Engineer: The target is segregation and condensation protein B from Oscillospiraceae: MEKHEIEAMLEAVLFAHGDPVGADRLAAALELPESLVADALAALQKKYAAPGSGLTLLQLGGHWQLATKNEYGPWVRRALETRRAAPLSNAALETLTVIAYNQPVSRAFIEQVRGVDSSSSVSGLLEKGLIEEAGRLDLPGRPVSFRTTDHFLRVFGLSSLDDLPPIHGPIHGEEEAGKEGEP

The starting nanobody is: QVQLVESGGGLVQAGGSLRLSCAASGRYFVFLTMGWFRQAPGKEREIVGAIRVAKDDTYYADSVRGRVTISRDYAQNTVYLQMNSLKPEDTAVYYCAAIVGFNGDWDELEDEVDYWGQGTQVTVSS

The two are predicted to dock like this:
Amino acid sequence: MEKHEIEAMLEAVLFAHGDPVGADRLAAALELPESLVADALAALQKKYAAPGSGLTLLQLGGHWQLATKNEYGPWVRRALETRRAAPLSNAALETLTVIAYNQPVSRAFIEQVRGVDSSSSVSGLLEKGLIEEAGRLDLPGRPVSFRTTDHFLRVFGLSSLDDLPPIHGPIHGEEEAGKEGEP
Amino acid sequence: QVQLVESGGGLVQAGGSLRLSCAASGRYFVFLTMGWFRQAPGKEREIVGAIRVAKDDTYYADSVRGRVTISRDYAQNTVYLQMNSLKPEDTAVYYCAAIVGFNGDWDELEDEVDYWGQGTQVTVSS
């Protein structure tokens, strides 16, 4: 199979999917080695970075998404008759920050760190697709946990969670300061 | 509500320096893009520069490039605008601005601003 054919298949799948999709899933769908798919994704990304394309290929952690270039945002918004969404409330921003730096975390953990009820801010962040359920924690009650999404990375211009600067203090749980029970 | 508190404005002689500060309230400072705008009497507001707080990613307008530096302090949730070699044409009200999650082009920044400070006067005498 020729290299340009692999790129064309990836472009079609990325366009049809619309949302971020893992390189492993793309490789499985094409029935190709992940190394060939990774090379093709990098080549496709470089192709879109060139002048004359209105599209870009975003890498969001281990996932990839076809999107419009940011420089064309005003024309896209005008054509789609959309406007920028209202900014997040302080409560939502604080909740998002706690999740981003401590994930996976339960609602109880968020409320402990914030000192206030966080149910509505968690629900709002879920609705906006900035966080998602991340399974249940191995704690009494087996509480649901939350993590940030690929959409979170895109909204904040991050390529991965490693782009977040280290921060200490009240945004973390108390167990960050001390370890107990460690051999 | 994000609240922005500016300080550091004042009167300075031409050739002098001034450091403006903008403190952002809340625990979400790292998710902000913060910027400085200025408006001289009878002129439209213009960008001075901006920084994506989580990254070392800064922008400076051509009119001030080489004379200003933007920095941040994660412990104080504060962005600084260091201005050097000040000129009378730098006289303006300087506004701190913040945007949650901006990843657009810098020249679109003003249209995307979520929160504005009250402004601080900078006056450069000849």
């Amino acid at each position: 199979m020729e290299k340009h054919e692999i790129e064309a298949m990836l472009e079609a799948v990325l366009f049809a999917h619309g949302d971020p999709v893992g390189a492993d899933r793309l490789a499985a769908a094409l029935e190709l080695p992940e190394s060939l798919v990774a090379d093709a994704l990098a080549a496709l990304q470089k192709k879109y970075a060139a002048p004359g394309s209105g599209l870009t290929l975003l890498q969001l952690g281990g996932h990839w998404q076809l999107a419009t270039k940011n420089e064309y945002g005003p024309w896209v918004r005008r054509a789609l008759e959309t406007r920028r969404a209202a900014p997040l409330s302080n409560a939502a921003l604080e909740t998002l920050t706690v999740i981003a730096y401590n994930q996976p975390v339960s609602r109880a953990f968020i409320e402990q760190v914030r000192g206030v009820d966080s149910s509505s801010s968690v629900s709002g962040l879920l609705e906006k697709g900035l966080i998602e359920e991340a399974g249940r924690l191995d704690l009494p009650g087996r509480p649901v946990s939350f993590r940030t999404t690929d959409h979170f990375l895109r909204v904040f211009g991050l390529s991965s969670l490693d782009d977040l600067p280290p921060i200490h203090g009240p945004i973390h749980g108390e167990e960050e300061a001390g370890k107990e029970g460690e051999p | 509500q994000v609240q922005l508190v500016e300080s550091g404005g004042g009167l300075v002689q031409a050739g002098g320096s001034l450091r403006l500060s903008c403190a952002a309230s809340g625990r979400y400072f790292v998710f902000l893009t913060m910027g400085w705008f200025r408006q001289a009497p009878g002129k439209e507001r213009e960008i001075v520069g901006a920084i994506r707080v989580a990254k070392d990613d800064t922008y400076y307008a051509d009119s001030v490039r080489g004379r200003v530096t933007i920095s941040r302090d994660y412990a104080q949730n504060t962005v600084y605008l260091q201005m050097n070699s000040l000129k009378p044409e730098d006289t303006a009200v300087y506004y701190c601005a913040a945007i949650v999650g901006f990843n657009g082009d810098w020249d679109e920044l003003e249209d995307e601003v979520d929160y504005w400070g009250q402004g601080t006067q900078v006056t450069v005498s000849s």

Analyst: All structures and binding effects discussed here are computed predictions, not laboratory measurements.

Engineer: Numbering each chain sequentially, what does binder Leu32 to Phe do?

Analyst: Leu32, in CDR1, has no consistent contact with the target. The variant ranks about level with the starting design, which remains the baseline. Phe finds no lasting partner either, so the larger side chain probably adds nothing to the interface.

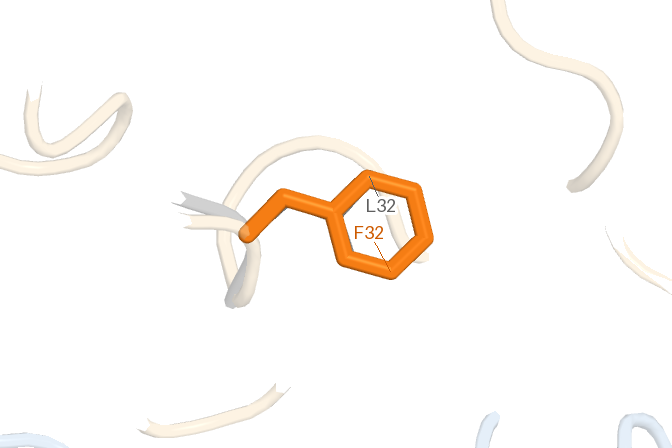
Binder Leu32 to Phe, with the old side chain gray and the new one orange; target residues, blue in close-ups, are too distant to appear here. Throughout, dashed lines are the polar contacts of just the one model drawn; a bond that most other predictions lack is treated as absent in the text.

Engineer: What about Phe31 to Tyr with Gly104 to Lys?

Analyst: Phe31 in CDR1 sits against the target's Thr97, Phe152, Phe156 and Leu164, while Gly104 in CDR3 grazes target Asn70. Predicted affinity falls sharply, and the baseline stays. The variant cannot be placed reliably, so its contacts are unknown. A hydroxyl may be costly to bury in that largely hydrophobic patch, or Lys may not fit where Gly does.

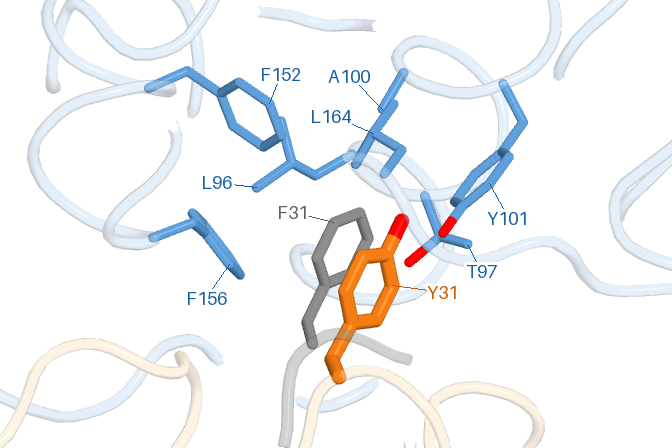
Binder Phe31 to Tyr, with target residues including Thr97, Phe152, Phe156 and Leu164.

Engineer: How do Val30 to Thr and Ala54 to Gln fare?

Analyst: Val30 in CDR1 rests on target Tyr101 and Pro165, and Ala54 in CDR2 just reaches target Asp163 and Pro165. The pair ranks lower and is dropped. Thr hydrogen-bonds to target Tyr101 and Gln to the backbone of target Phe156, but binder Val100 loses its backbone hydrogen bond to target Arg84. The new bonds may not repay the cost of stripping water from polar groups.

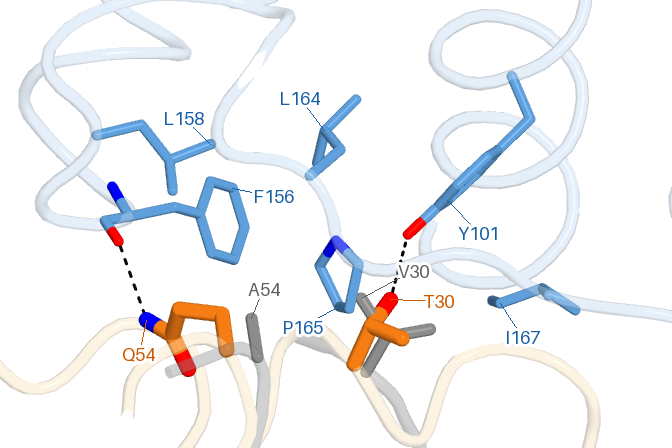
Binder Val30 to Thr and Ala54 to Gln, near target Tyr101, Phe156, Pro165 and Ile167.

Engineer: And Tyr28 to Gln with Glu108 to Asp?

Analyst: Tyr28 in CDR1 hydrogen-bonds to target Asn90 and lies along Leu93 and Glu94 of the same helix. Glu108 in CDR3 touches target Pro74. This variant is inferior by the score, so neither substitution is kept. No dependable bound arrangement emerges, which leaves the loss of the broad aromatic surface as only a possible cause.

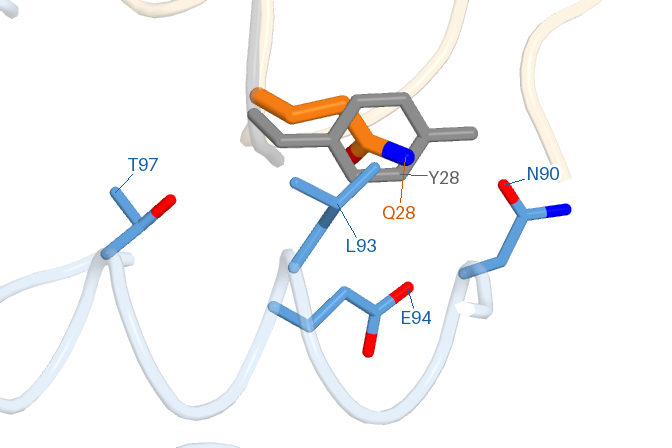
Binder Tyr28 to Gln, beside target Asn90, Leu93, Glu94 and Thr97.

Engineer: What happens with Val53 to Pro?

Analyst: Val53, in CDR2, makes no persistent target contact. Predicted affinity rises, and this becomes the baseline. Pro has no steady partner here either, though binder Phe31 gains contact with target Leu96 and binder Asp114 loses contact with target Pro87. The contacts do not clearly explain the gain. Proline restricts the backbone and may hold the loop in a useful shape.

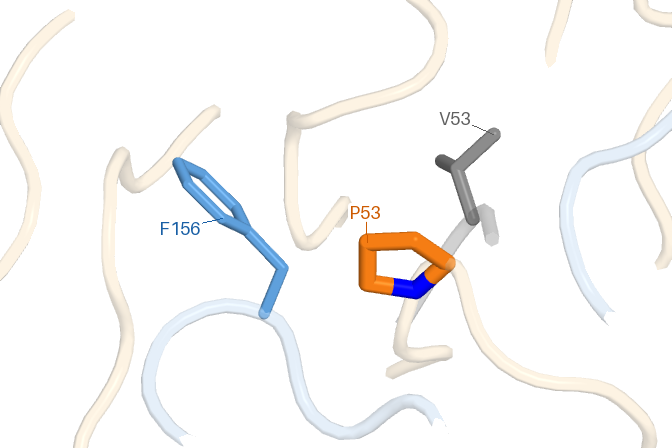
Binder Val53 to Pro, with the old binder laid onto the new pose and target Phe156 shown.

Engineer: What of Gly101 to Asn and Phe102 to Asp?

Analyst: Both CDR3 residues brush target Val155, and Gly101 also brushes target Phe156. The variant ranks lower, leaving the baseline unchanged. Asn makes a backbone hydrogen bond to target Arg84, Asp only grazes target Asn70, and binder Val100 comes off target Leu93. Although binder Lys55 gains a salt bridge to target Asp163, polar replacements may be poorly suited to the hydrophobic surface beside this loop.

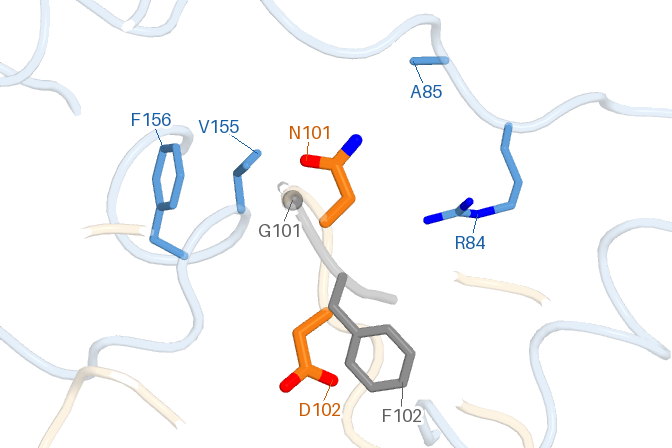
Binder Gly101 to Asn and Phe102 to Asp, with target Arg84, Ala85, Val155 and Phe156.

Engineer: How about Gly101 to Leu with Asp105 to Val?

Analyst: Gly101 has those same faint contacts, and Asp105, also in CDR3, lies against target Glu71. Predicted affinity is essentially unchanged, so the baseline holds. Leu reaches target Leu88, Val155 and Phe156, Val meets target Asn70 and Pro74, and binder Glu108 gains a salt bridge to target Arg77. These additions bring no net benefit, for reasons the contacts do not reveal.

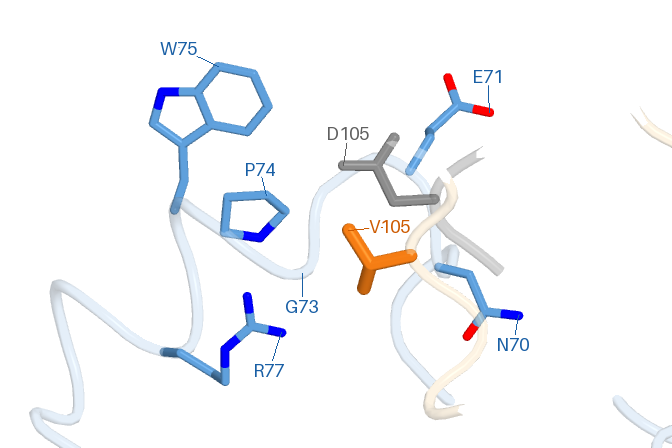
Binder Asp105 to Val, with target residues including Asn70, Glu71, Pro74 and Arg77.

Engineer: What follows from Arg27 to Val and Glu112 to Asp?

Analyst: Arg27 in CDR1 touches target Glu94 and hydrogen-bonds to the backbone of target Val113. Glu112 in CDR3 forms salt bridges with target Arg77 and Arg84. The variant ranks about the same and is not adopted. Val only skims target Asn90 and Leu93, while Asp holds target Arg84 through a backbone hydrogen bond, without the salt bridges. Gains elsewhere, including a backbone bond between binder Phe102 and target Val155, may offset the losses.

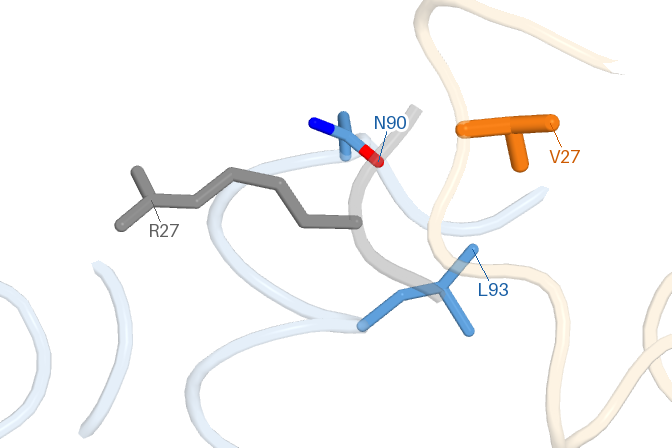
Binder Arg27 to Val near target Asn90 and Leu93, with the old binder laid onto the new pose.

Engineer: And Phe31 to Leu with Ala54 to Asn?

Analyst: In this baseline, Phe31 contacts target Leu96, Thr97, Phe152 and Phe156, and Ala54 lightly meets target Gly157 and Leu158. The variant is superior by the score, and both substitutions carry forward. Leu keeps the same partners, while Asn hydrogen-bonds to target Asp163. An aliphatic side chain seems sufficient for the patch, and the amide suits an acidic neighbor, but either substitution could account for the gain.

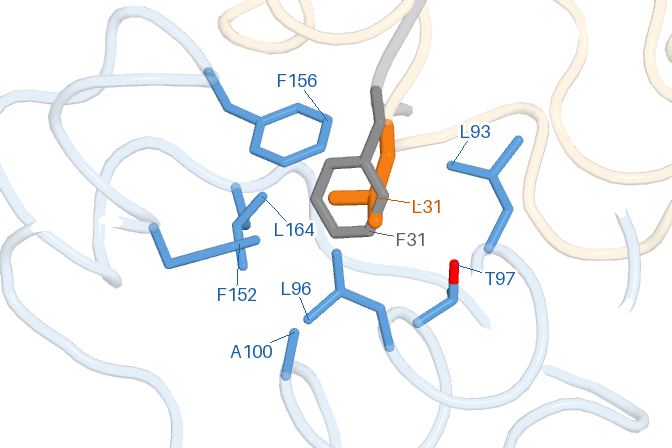
Binder Phe31 to Leu, among target residues including Leu96, Thr97, Phe152 and Phe156.

Engineer: What does Leu31 to Phe do alongside Phe102 to Ser?

Analyst: Leu31 occupies that hydrophobic patch, and Phe102 now shares a backbone hydrogen bond with target Val155. The variant ranks far lower and is discarded. Phe31 retains the patch contacts, but Ser loses the backbone bond. Binder Arg27 and Asn54 also lose their bonds to target Val113 and Asp163, respectively. Since earlier baselines accommodate Phe31, the ring at 102 may help position CDR3, though that substitution is not isolated.

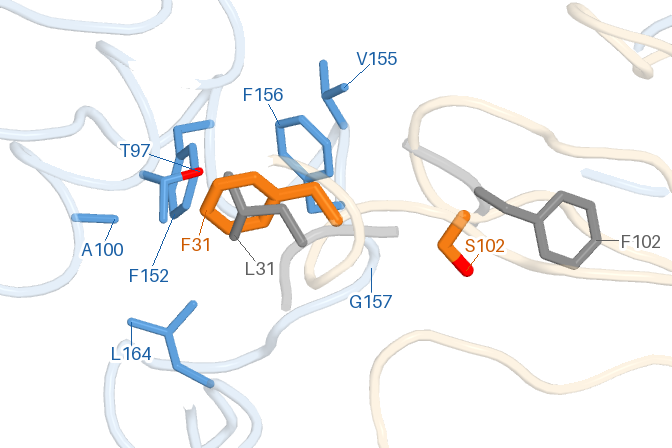
Binder Leu31 to Phe and Phe102 to Ser, near target Thr97, Phe152, Val155 and Phe156.

Engineer: How does Asn103 to Asp compare?

Analyst: Asn103 in CDR3 hydrogen-bonds to the backbone of target Arg154, and through its own backbone to target Asn70. Predicted affinity is lower, so Asn stays. Asp keeps the Asn70 bond but loses the Arg154 one, and binder Asn54 loses its bond to target Asp163. The likely reason is that an amide can donate a hydrogen bond to a backbone carbonyl, whereas a carboxylate cannot.

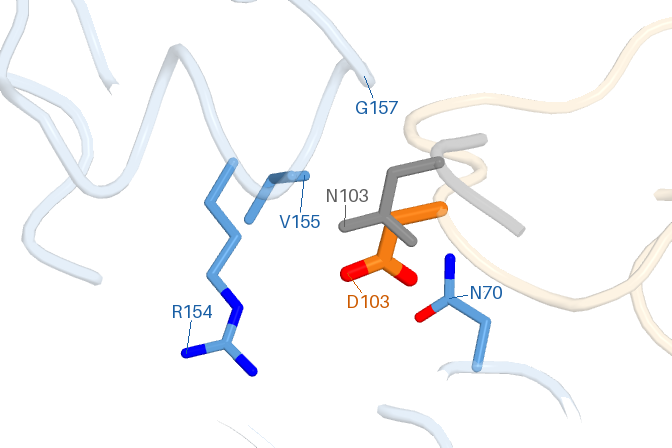
Binder Asn103 to Asp, with target Asn70, Arg154, Val155 and Gly157.

Engineer: What about Val100 to His, Asp105 to Ser and Asp114 to Tyr together?

Analyst: All are in CDR3. Val100 contacts target Leu93 and Phe156, Asp105 sits near the like charge of target Glu71, and Asp114 pairs with target Arg84 and touches target Pro87. The variant ranks higher and becomes the baseline.

His stays against target Leu93 and hydrogen-bonds to target Asn90 and the Leu88 backbone. Ser forms a backbone bond with target Asn70, and Tyr rests on Pro87 without the salt bridge. Binder Asn54 loses contact with target Asp163. New hydrogen bonds and relief of charge repulsion plausibly outweigh the losses, though the credit cannot be divided.

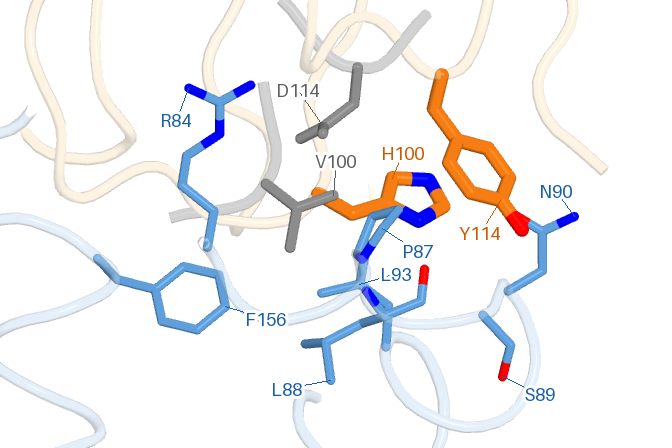
Binder Val100 to His and Asp114 to Tyr, near target Arg84, Pro87, Leu88, Asn90 and Leu93.

Engineer: What comes of Asn103 to Gly with Ser105 to Pro?

Analyst: Asn103 now hydrogen-bonds to target Asn70 and lies against target Arg154 and Val155. Ser105 has its backbone bond to Asn70 and touches target Glu71 and Pro74. Predicted affinity falls steeply, and the baseline stands. Gly scarcely reaches Asn70, and the new proline keeps only the Pro74 contact. Gly has no side chain and proline no backbone NH, so together they probably undo this loop's attachment.

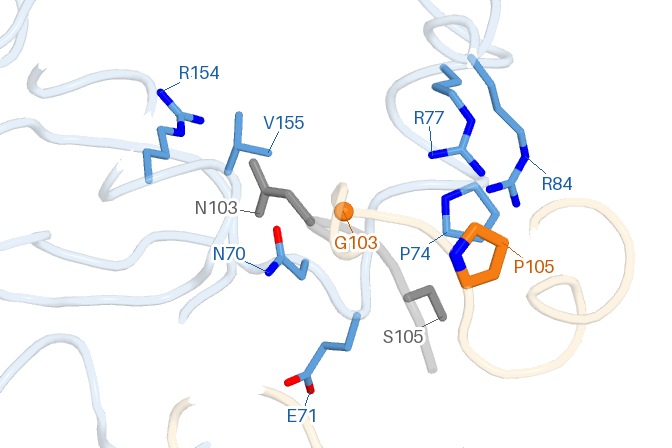
Binder Asn103 to Gly and Ser105 to Pro, near target Asn70, Glu71, Pro74, Arg154 and Val155.

Engineer: And Arg27 to Asn?

Analyst: Here Arg27 forms a salt bridge with target Glu94 and hydrogen-bonds to the backbones of target Val113 and Pro170. By the score the variant is inferior, so Arg is retained. Asn makes only glancing contacts, and binder Asp111 loses its salt bridge to target Arg84. Arg's reach and charge appear useful in this baseline. They may not always be needed, since the earlier Val variant holds level, with another substitution present and no Glu94 salt bridge to lose.

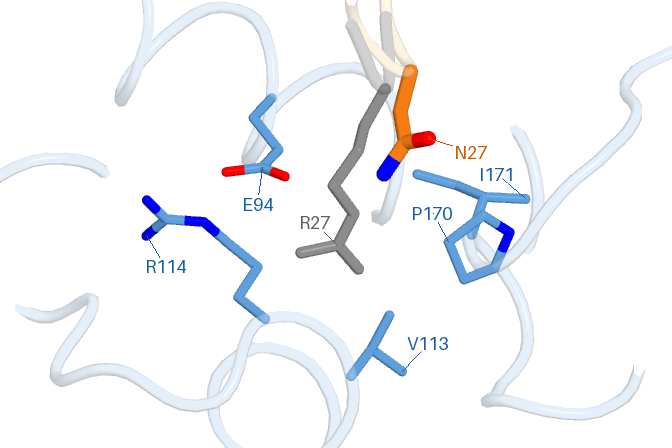
Binder Arg27 to Asn, with target Glu94, Val113, Arg114, Pro170 and Ile171.

Engineer: How do Tyr28 to Gln and Leu31 to Thr fare?

Analyst: Tyr28 lies along target Asn90, Leu93 and Glu94, and Leu31 against target Leu96, Thr97, Phe152 and Phe156. Predicted affinity is much lower, and neither is kept. Gln preserves the hydrogen bond to Asn90, but Thr retains only Phe156. The binder shifts, and its Arg27 and His100 lose bonds to the target. Smaller, more polar side chains probably fail to seat CDR1 on this surface.

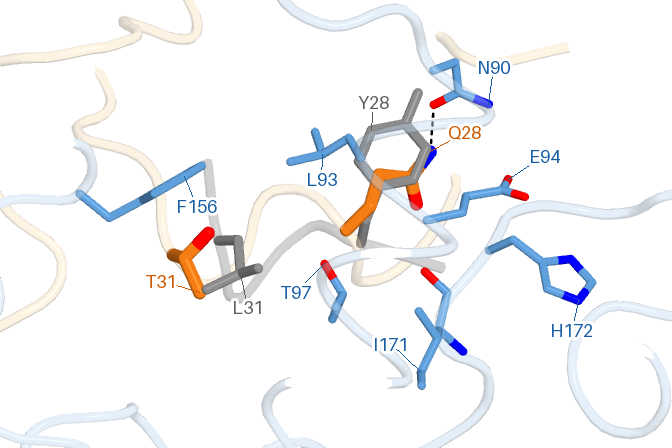
Binder Tyr28 to Gln and Leu31 to Thr, near target Asn90, Leu93, Glu94, Thr97 and Phe156.

Engineer: Which design is best overall?

Analyst: The one combining Phe31 to Leu, Val53 to Pro, Ala54 to Asn, Val100 to His, Asp105 to Ser and Asp114 to Tyr. It ranks far higher than the start, and its interface is predicted with confidence.

Its sequence is: QVQLVESGGGLVQAGGSLRLSCAASGRYFVLLTMGWFRQAPGKEREIVGAIRPNKDDTYYADSVRGRVTISRDYAQNTVYLQMNSLKPEDTAVYYCAAIHGFNGSWDELEDEVYYWGQGTQVTVSS

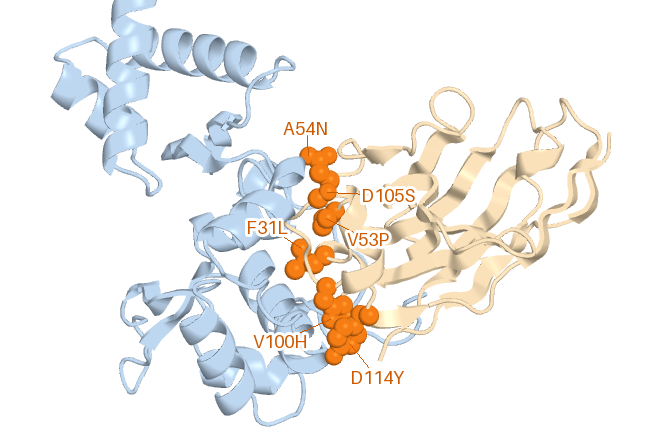
The final complex, with the target pale blue, the binder pale orange and the side chains that differ from the start as orange spheres.

Engineer: So what does this target want from a binder?

Analyst: In CDR1, the predictions favor a hydrophobic residue such as Leu at 31, against target Leu96, Phe152 and Phe156. They also favor Tyr28 along the target's Asn90 helix, Val30 against target Tyr101 and, in the final setting, a long, positive Arg27 near target Glu94. In CDR2 they favor Pro53, possibly for loop shape.

In CDR3, they favor hydrogen bonding from His100 to target Leu88 and Asn90, from the Phe102 backbone to target Val155, and from neutral Asn103 and Ser105 to target Asn70. The binder's acidic Glu108, Asp111 and Glu112 complement the basic patch of target Arg77 and Arg84, while binder Tyr114 covers target Pro87.

The clearest binder choices to avoid are Asp at 103 and Asn at 27, each of which lowers predicted affinity alone. Gln at 28, hydroxyl-bearing residues at 31, small polar residues at 102, and Gly103 with Pro105 also look unfavorable, though that evidence comes only from combined substitutions.